The surface in this problem mixes greasy patches with charges of both signs. Along the target's helices, leucines, isoleucines and a phenylalanine offer a binder something to bury against, but acids (D84, D86) and bases (R80, R98, K113) sit among them. A binder must therefore cover the greasy parts without stranding a charge, and match the charges without wetting the greasy parts. The target is an adenylate kinase-related protein from Paenibacillus, possibly one domain of it, and the binder is a 70-residue minibinder built mainly from three helices. All the structures here are models, and every verdict comes from computed interface scores, not from a binding experiment.

Target sequence: MITQFIQDMYEQLERELPEQAGIQLSADLHNIRLQDMAVRLHHVEMAHKERLALLGCYALVLLSLRIHDQLPTDPATAGRSVLDGDFIMSFYLQFALRHGFIDLIAELAPVIKQVQLKRAEQKLADEANIHKQTIKFIAKRYKKLYPLTQTFKQVTYDVV
Starting binder sequence: MTLEEYIKIRKEGFKETAKELKEANKEYKDLGLYADFAEDLKERAEKYNLINYKPYREFLEELFKIAEEI

Folding the sequences together gives this model.
């Protein structure tokens, strides 16, 4: 369920990726932060389409930061990887705008900048701050599902 | 594919994003999102010594020019 949801999100990103990008998104179905965010998105009242889009935004930010953090040592390919990371961040902005998440862009911009500045200074950059800020965003924008909705199966058995 | 060819391909995508950000930023009263994005690209280009590569410099100049065209 969660793995299929993450896979569906990557398929949506691939469908919306500009033709001229020439980038293959590397799906990381087992990324711990991505898995955690996918679970959290199912504990709030959201349309499924919004869950896919918000997870997509988060995944693109993580991917961009990861590409910049893991540059090849070969100088001839490092420049391309820098551009790939920058393009993924550009696509995040585009994707977020198209899916009604400009408020997410505003919410994450300061913490993304902070991470980028620390990396430019060769300090450890902590993606956890982006994760925390995204959780705060979700809590501000959406209502939580109550635990009793998770006992739906138990209610069904009682009626029989 | 050479780095110059790669920059050319990426430039078209960045310009498309810039246009969408200009339209969206009218509601949010700033070019700041786009200008901040362009400045981030410049900072990374300086860190990785791409700013001294003419095709990359010209690419950045186009991005900053778009930010000024309001």
């Amino acid at each position: 369920m969660i793995t299929q949801f993450i896979q569906d999100m990557y398929e949506q990103l691939e469908r919306e990726l500009p033709e001229q990008a020439g980038i293959q998104l590397s799906a990381d179905l087992h990324n711990i932060r991505l898995q955690d965010m996918a679970v959290r998105l199912h504990h709030v009242e959201m349309a499924h389409k919004e869950r896919l889009a918000l997870l997509g935004c988060y995944a693109l930010v993580l991917l961009s930061l990861r590409i910049h953090d893991q540059l090849p040592t070969d100088p001839a390919t490092a420049g391309r990887s820098v551009l790939d990371g920058d393009f993924i961040m550009s696509f995040y902005l585009q994707f977020a705008l198209r899916h009604g998440f400009i408020d997410l862009i505003a919410e994450l911009a300061p913490v993304i900048k902070q991470v980028q500045l620390k990396r430019a200074e060769q300090k450890l950059a902590d993606e956890a701050n982006i994760h925390k800020q995204t959780i705060k965003f979700i809590a501000k924008r959406y209502k939580k599902l109550y635990p009793l909705t998770q006992t739906f199966k138990q209610v069904t058995y009682d009626v029989v | 594919m050479t780095l110059e060819e790669y920059i050319k391909i990426r430039k078209e995508g960045f310009k498309e994003t810039a246009k969408e950000l200009k339209e969206a930023n009218k509601e949010y009263k700033d070019l700041g999102l786009y200008a901040d994005f362009a400045e981030d690209l410049k900072e990374r280009a300086e860190k990785y010594n791409l700013i001294n590569y003419k095709p990359y410099r010209e690419f950045l100049e186009e991005l900053f020019k778009i930010a000024e065209e309001i």

In the starting model, the binder's helix 1 supplied R10, which paired with the target's D84, and F14, which lay against F87. Helix 2 supplied F37, against S90 and L93, and two acids, D40 and E43, facing K113. Each mutant below was built on the working design, meaning the best one so far. Try to guess each result from the chemistry before reading on.

## Mutant 1: I9L/Y28F

The binder's I9, on helix 1, only grazed the target's Q20 and A21. Y28, in the loop after that helix, lay against I102. Both changes kept the side chains greasy or aromatic, and Y28F removed a hydroxyl. The mutant ranked lower than the starting design, which stayed the working design. Yet L9 packed more fully against Q20 and A21, and F28 reached I105 as well as I102. The contacts do not explain the drop, and the two changes cannot be separated.

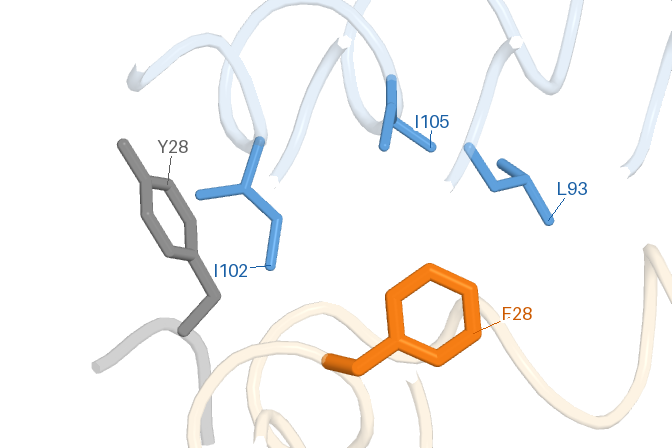
Close-up of Y28F, with the old side chain in gray, the new one in orange, and the target's L93, I102 and I105 in blue. Each close-up shows one of several predicted models, with close polar atoms joined by dashes; the text counts only contacts that most of the models share.

## Mutant 2: Y6I

Y6, on the binder's helix 1, lay against the target's R80, L83 and D84 and hydrogen-bonded to D84. Isoleucine is smaller and cannot make that bond. The change was predicted to be advantageous, and Y6I entered the working design. I6 kept its contact with R80 and L83. Elsewhere, the binder's E16 gained a hydrogen bond to Q94, T17 one to the backbone of S90, and Y56 one to D86. A likely reading is that a greasy side chain was enough beside L83, while R10 still supplied a charge for D84.

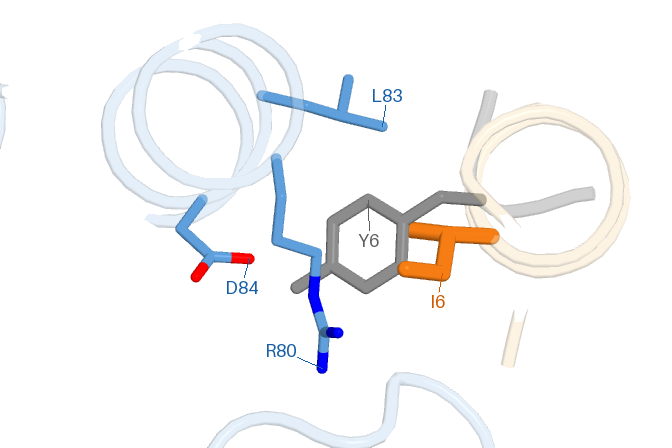
Close-up of Y6I beside the target's R80, L83 and D84.

## Mutant 3: R10H/F59W

R10, on helix 1, did several jobs: a salt bridge with the target's D84, a hydrogen bond to the backbone of A21, and packing against A21, I23, L83 and F87. It also sat near R80, a like charge. F59, on helix 3, made only slight contact with L83. This mutant was expected to reduce affinity, so the working design was kept. H10 bonded instead to the backbone of L83 and touched only L83 and F87, while W59 found no lasting contact. The binder's D36 did gain a salt bridge with K113. Histidine is smaller than arginine and often uncharged, so the missing partner for D84 probably contributed, though F59W may have too.

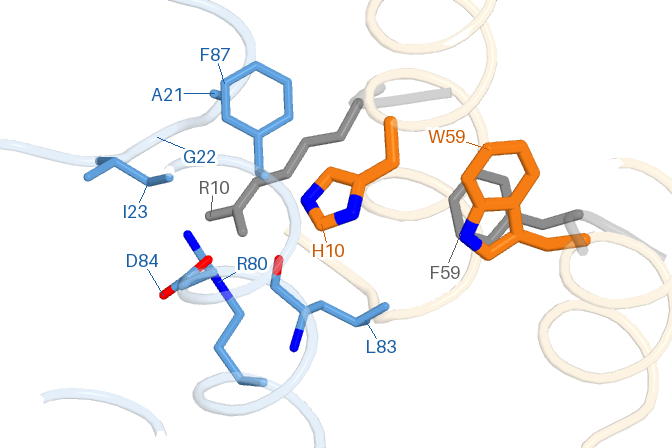
Close-up of R10H and F59W near the target's A21, I23, R80, L83, D84 and F87.

## Mutant 4: K29P/D30E

Both residues sat in the loop between helices 1 and 2, and neither touched the target. One change brought in a proline, and the other kept the negative charge on a slightly longer side chain. The pair came out ahead in the prediction and joined the working design. Still, neither new residue reached the target, and the binder's L33 even lost its contact with I105. The contacts offer no explanation. Proline does restrict a backbone, so a steadier loop is possible, but nothing here shows it.

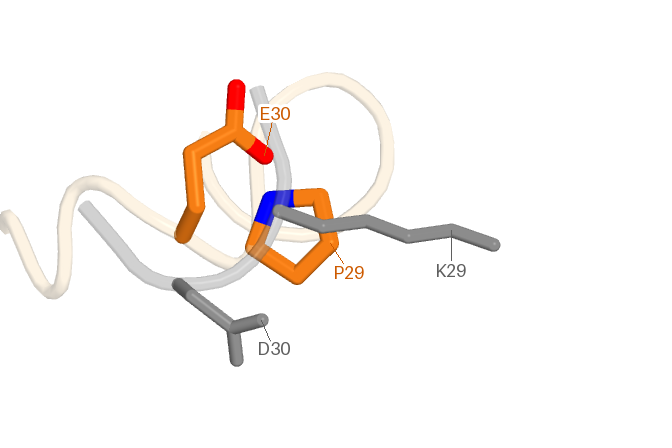
Close-up of K29P and D30E, with no target residue close enough to be drawn.

## Mutant 5: L41K

L41, on helix 2, lay against the target's D86. Lysine seems a natural partner for an acid, so this change makes a good test of intuition. It was predicted to be strongly damaging, and the working design stood. K41 did form the salt bridge with D86, but the whole binder shifted. E16 lost its hydrogen bond to Q94 and its salt bridge with R98, and L21 lost L93, although R44 gained a hydrogen bond to H68. The new charge pair apparently did not make up for losing a greasy side chain here.

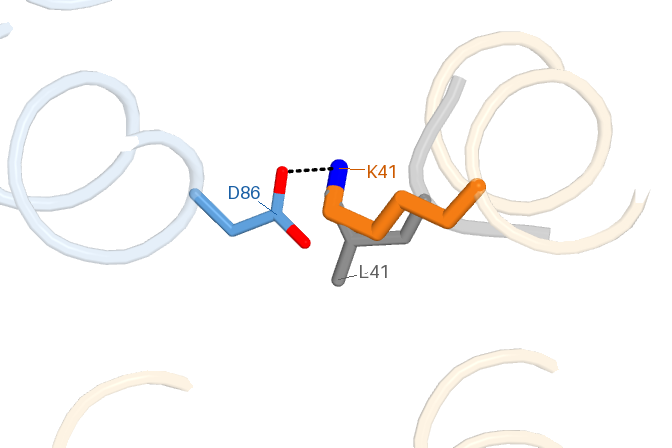
Close-up of L41K at the target's D86.

## Mutant 6: F37Y

F37, on helix 2, lay against the target's S90 and L93. Tyrosine keeps the ring and adds one hydroxyl. By the score, the mutant was far inferior to the working design, which did not change. Y37 held both contacts and even gained a hydrogen bond to S90. Elsewhere, E16 lost its bond to Q94 and L21 its contact with L97. The likeliest culprit is the added polarity in a mostly greasy spot.

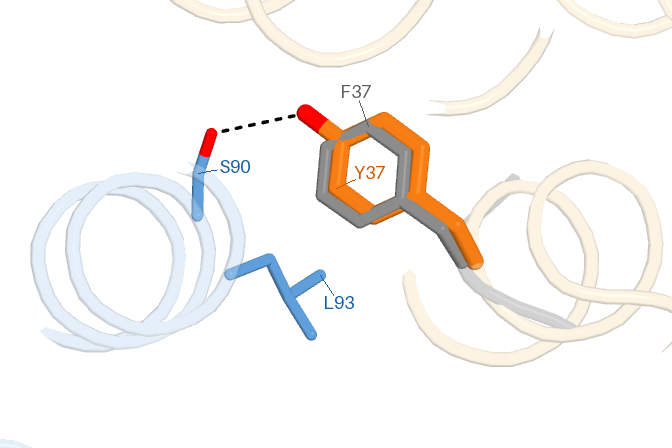
Close-up of F37Y with the target's S90 and L93.

## Mutant 7: F37S

The same phenylalanine, still against S90 and L93, was next replaced by serine, which is small and polar. This too ranked far lower, and the working design was kept. The model did not settle on a trustworthy placement, so no new contacts can be read from it. Serine has neither the size nor the ring of phenylalanine, which probably left L93 poorly covered.

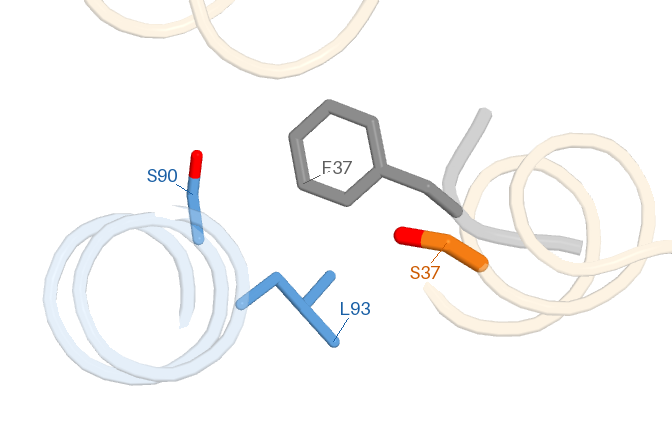
Close-up of F37S with the target's S90 and L93.

## Mutant 8: I9E

By this stage I9, on helix 1, was packed against the target's Q20 and A21. Glutamate put a negative charge in its place. The change was predicted to be tolerated: the score hardly moved, and the working design stayed as it was. E9 only brushed Q20. The swap from greasy to charged may have mattered little because Q20 is itself polar.

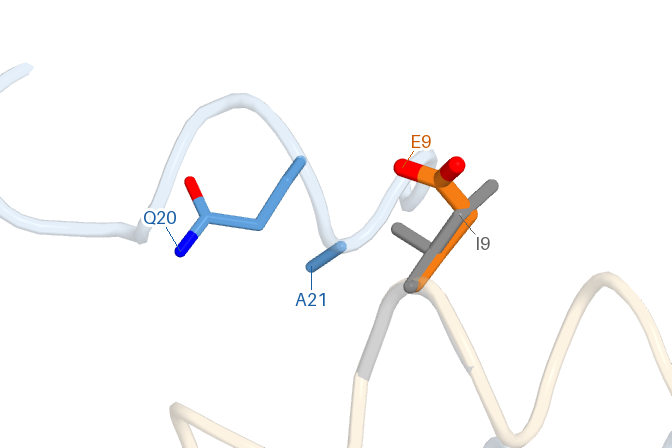
Close-up of I9E with the target's Q20 and A21.

## Mutant 9: I9D/E16W

I9 was changed again, this time to the shorter acid, together with E16 on the same helix. E16 held a hydrogen bond to the target's Q94 and a salt bridge with R98. The mutant came out far behind in the prediction and was not adopted. D9 made slight contact with Q20, W16 lay against Q94, and the neighboring E20 lost its own bond to Q94. Tryptophan has no charge to offer R98, which may be part of the reason, but the mutant does not separate the two changes.

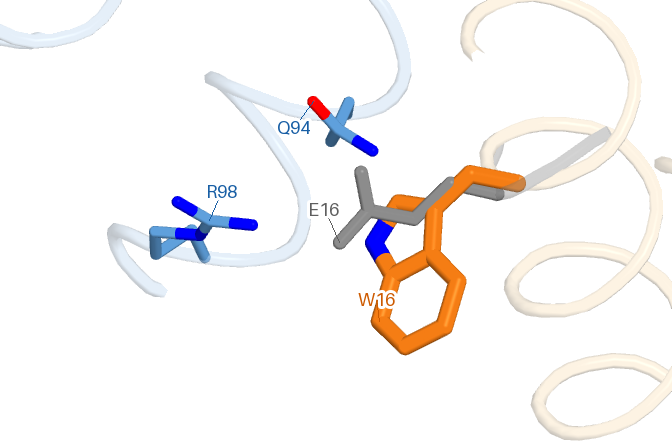
Close-up of E16W with the target's Q94 and R98.

## Mutant 10: R10V/Y48W

R10 still paired with the target's D84, bonded to the backbone of A21, and packed against A21, I23 and F87. Y48, near the end of helix 2, covered L71 and V82. Valine removed a charge, and tryptophan enlarged a ring. Together they were predicted to be severely damaging, and the working design stood. No reliable placement emerged, so the new contacts are unknown. Valine cannot pair with D84, which probably hurt, but Y48W shares the blame to an unknown degree.

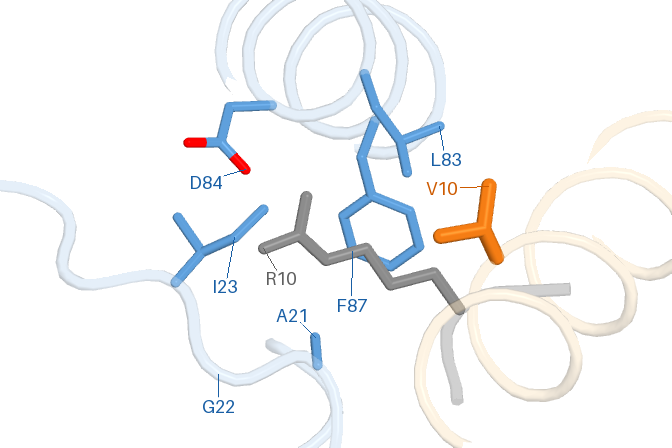
Close-up of R10V near the target's A21, I23, L83, D84 and F87.

## Mutant 11: L3I/Y56A

L3, at the start of helix 1, lay against the target's G79. Y56, on helix 3, packed against L83 and hydrogen-bonded to D86. The pair was expected to reduce affinity greatly and was set aside. I3 made only slight contact with R80, and A56 had no lasting contact at all. The binder's L33 gained I105 and A106, but E20 lost its bond to Q94, L21 lost L93 and F37 lost S90. Alanine is probably too small to do tyrosine's work, though L3I was changed alongside it.

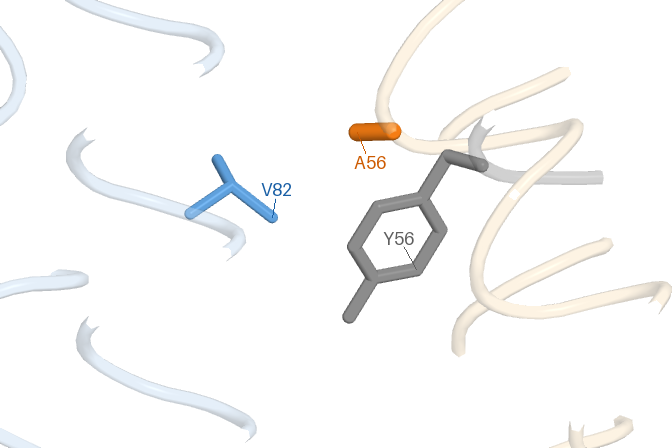
Close-up of Y56A, with the target's V82 drawn.

## Mutant 12: A24E/L41G

A24, late in helix 1, lightly touched the target's L97 and I102, while L41 lay against D86. One change added a charge, and the other removed a whole side chain. The mutant was far inferior by the score, leaving the working design in place. The model gave no dependable placement to inspect. A charge facing two greasy residues would be a poor match, but the loss of L41 could equally be responsible.

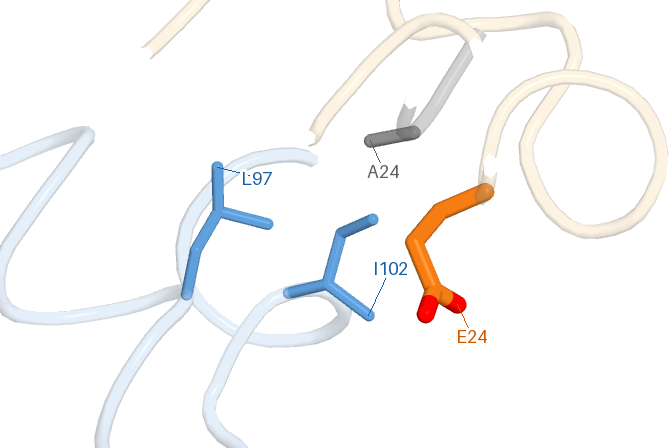
Close-up of A24E with the target's L97 and I102.

## Mutant 13: L33W/L50Q

L33, near the start of helix 2, lay against the target's I102. L50, in the loop after that helix, covered G79 and V82. The first change added bulk, and the second swapped a greasy side chain for a polar one. They ranked far lower together, and the working design was unchanged. Again the predicted placement was too uncertain to read. Glutamine's polarity suits V82 badly, and tryptophan may be too large at its position, but the two effects cannot be told apart.

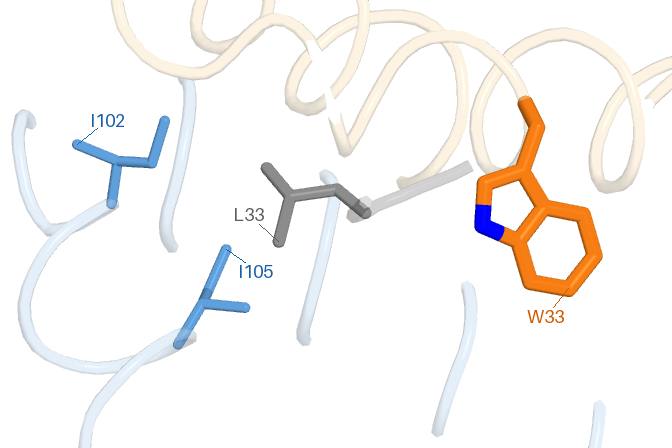
Close-up of L33W with the target's I102 and I105.

## Mutant 14: L41N

L41 returned, alone this time and still against the target's D86. Asparagine is smaller and polar but uncharged. The change was predicted to be highly damaging, so leucine stayed. N41 merely skimmed D86. E16 lost its bond to Q94 and E43 its salt bridge with K113, while R10 gained a bond to the backbone of L83. As with lysine, a polar side chain seems a poor substitute here.

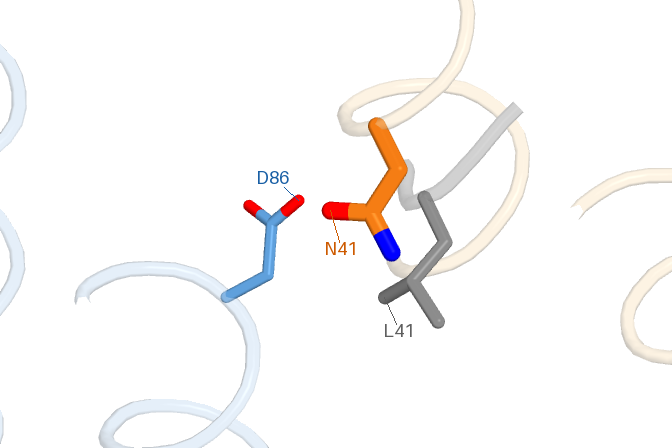
Close-up of L41N with the target's D86.

## Mutant 15: K11I/E12K

K11 and E12, on helix 1, did not touch the target. The changes replaced a positive charge with a greasy side chain and a negative charge with a positive one. The mutant was far superior by the score and became the working design. Neither new residue touched the target. R10 gained L83 and T17 gained L93, but I9 lost Q20, D40 came near the like-charged D86, and E16 lost both Q94 and R98. The contacts do not account for so large a gain. They also show that losing E16's bonds need not be ruinous, which weakens the simple explanation of mutant 9.

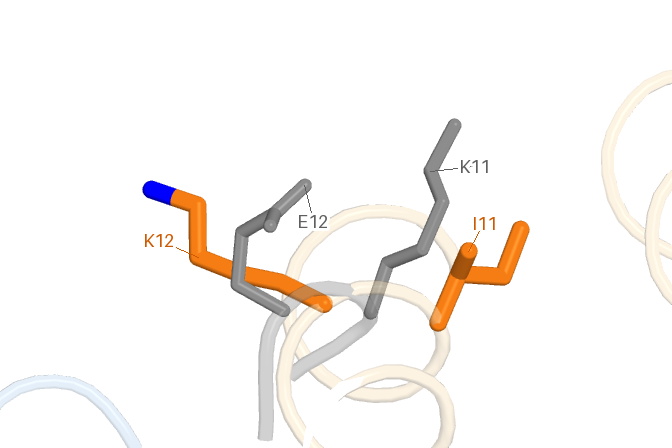
Close-up of K11I and E12K, with no target residue close enough to be drawn.

## Mutant 16: L41I/Y56N

L41 still lay against the target's D86, and Y56 against L83. Isoleucine is as greasy as leucine but branches differently, while asparagine gives up the ring. The pair came out far behind in the prediction, and the working design held. I41 had no lasting contact and N56 only a slight one with L83, though L21 gained L97. Asparagine's small, polar side chain is a likely contributor, but L41I may be one too.

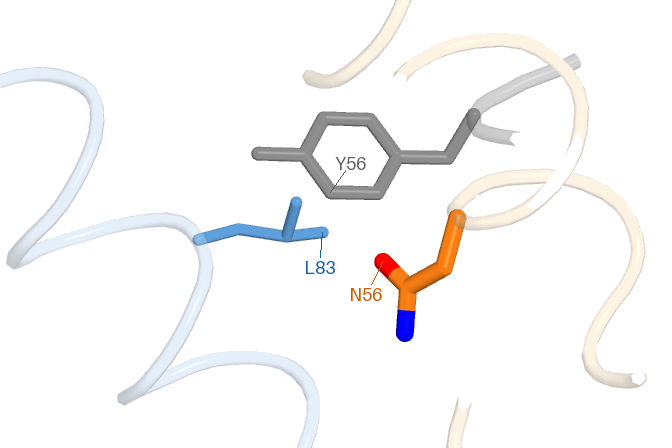
Close-up of Y56N with the target's L83.

## Mutant 17: D40G/I70E

D40, on helix 2, sat near the target's D86, a like charge, and I70, at the chain's end, touched nothing. The mutant was predicted to be damaging, and the working design was kept. Neither G40 nor E70 made a contact. D36 gained a salt bridge with K113 just as E43 lost its own. Removing an apparent repulsion did not help, and the contacts do not say why.

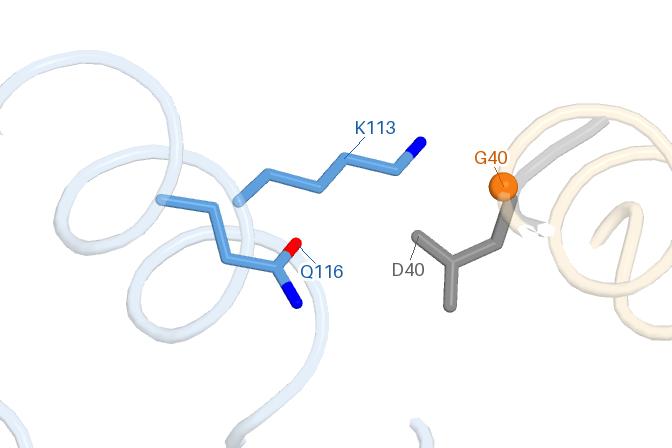
Close-up of D40G with the target's K113 and Q116.

## The final design and its lessons

The best design overall was mutant 15, which carried Y6I, K29P/D30E and K11I/E12K. It was predicted to be far superior to the starting design.

Final binder sequence: MTLEEIIKIRIKGFKETAKELKEANKEYPELGLYADFAEDLKERAEKYNLINYKPYREFLEELFKIAEEI

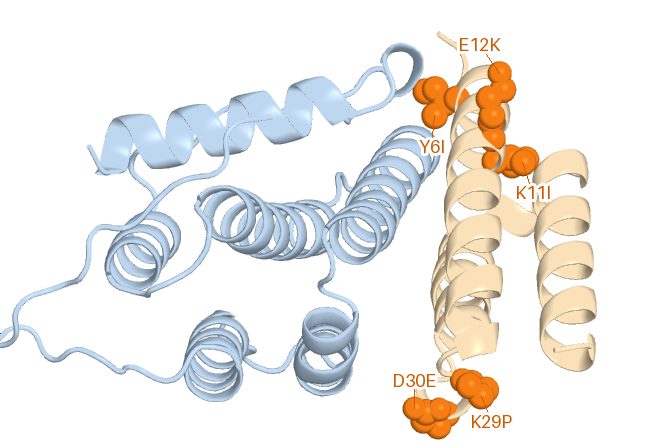
The whole final complex, with the target in pale blue, the binder in pale orange, and the side chains that differ from the start as orange spheres.

The predictions favor a binder that places greasy side chains precisely and charges sparingly. F37 carried the center, against the target's S90 and L93. It called for a plain aromatic ring, since both a hydroxyl and a small polar replacement scored far worse. L41, beside D86, favored leucine: lysine and asparagine each failed alone in the prediction, and glycine and isoleucine did so in company. An acid on the target does not automatically call for a base opposite it.

R10 is best kept as arginine, able to pair with D84 and reach the greasy residues around it, although both replacements there came with a second change. Position 6 favored a greasy isoleucine over tyrosine. Y56 probably needs its ring near L83, and L33 and L50 are best left as leucines, but those cases rest on paired changes. Position 9 tolerated a glutamate.

Avoid polar swaps at the greasy core, and do not judge a change by its new contacts alone, because several mutants gained contacts and still ranked lower. Finally, positions that never touch the target deserve attention: the changes at 11 and 12, and at 29 and 30, were predicted to help, for reasons the contacts leave open.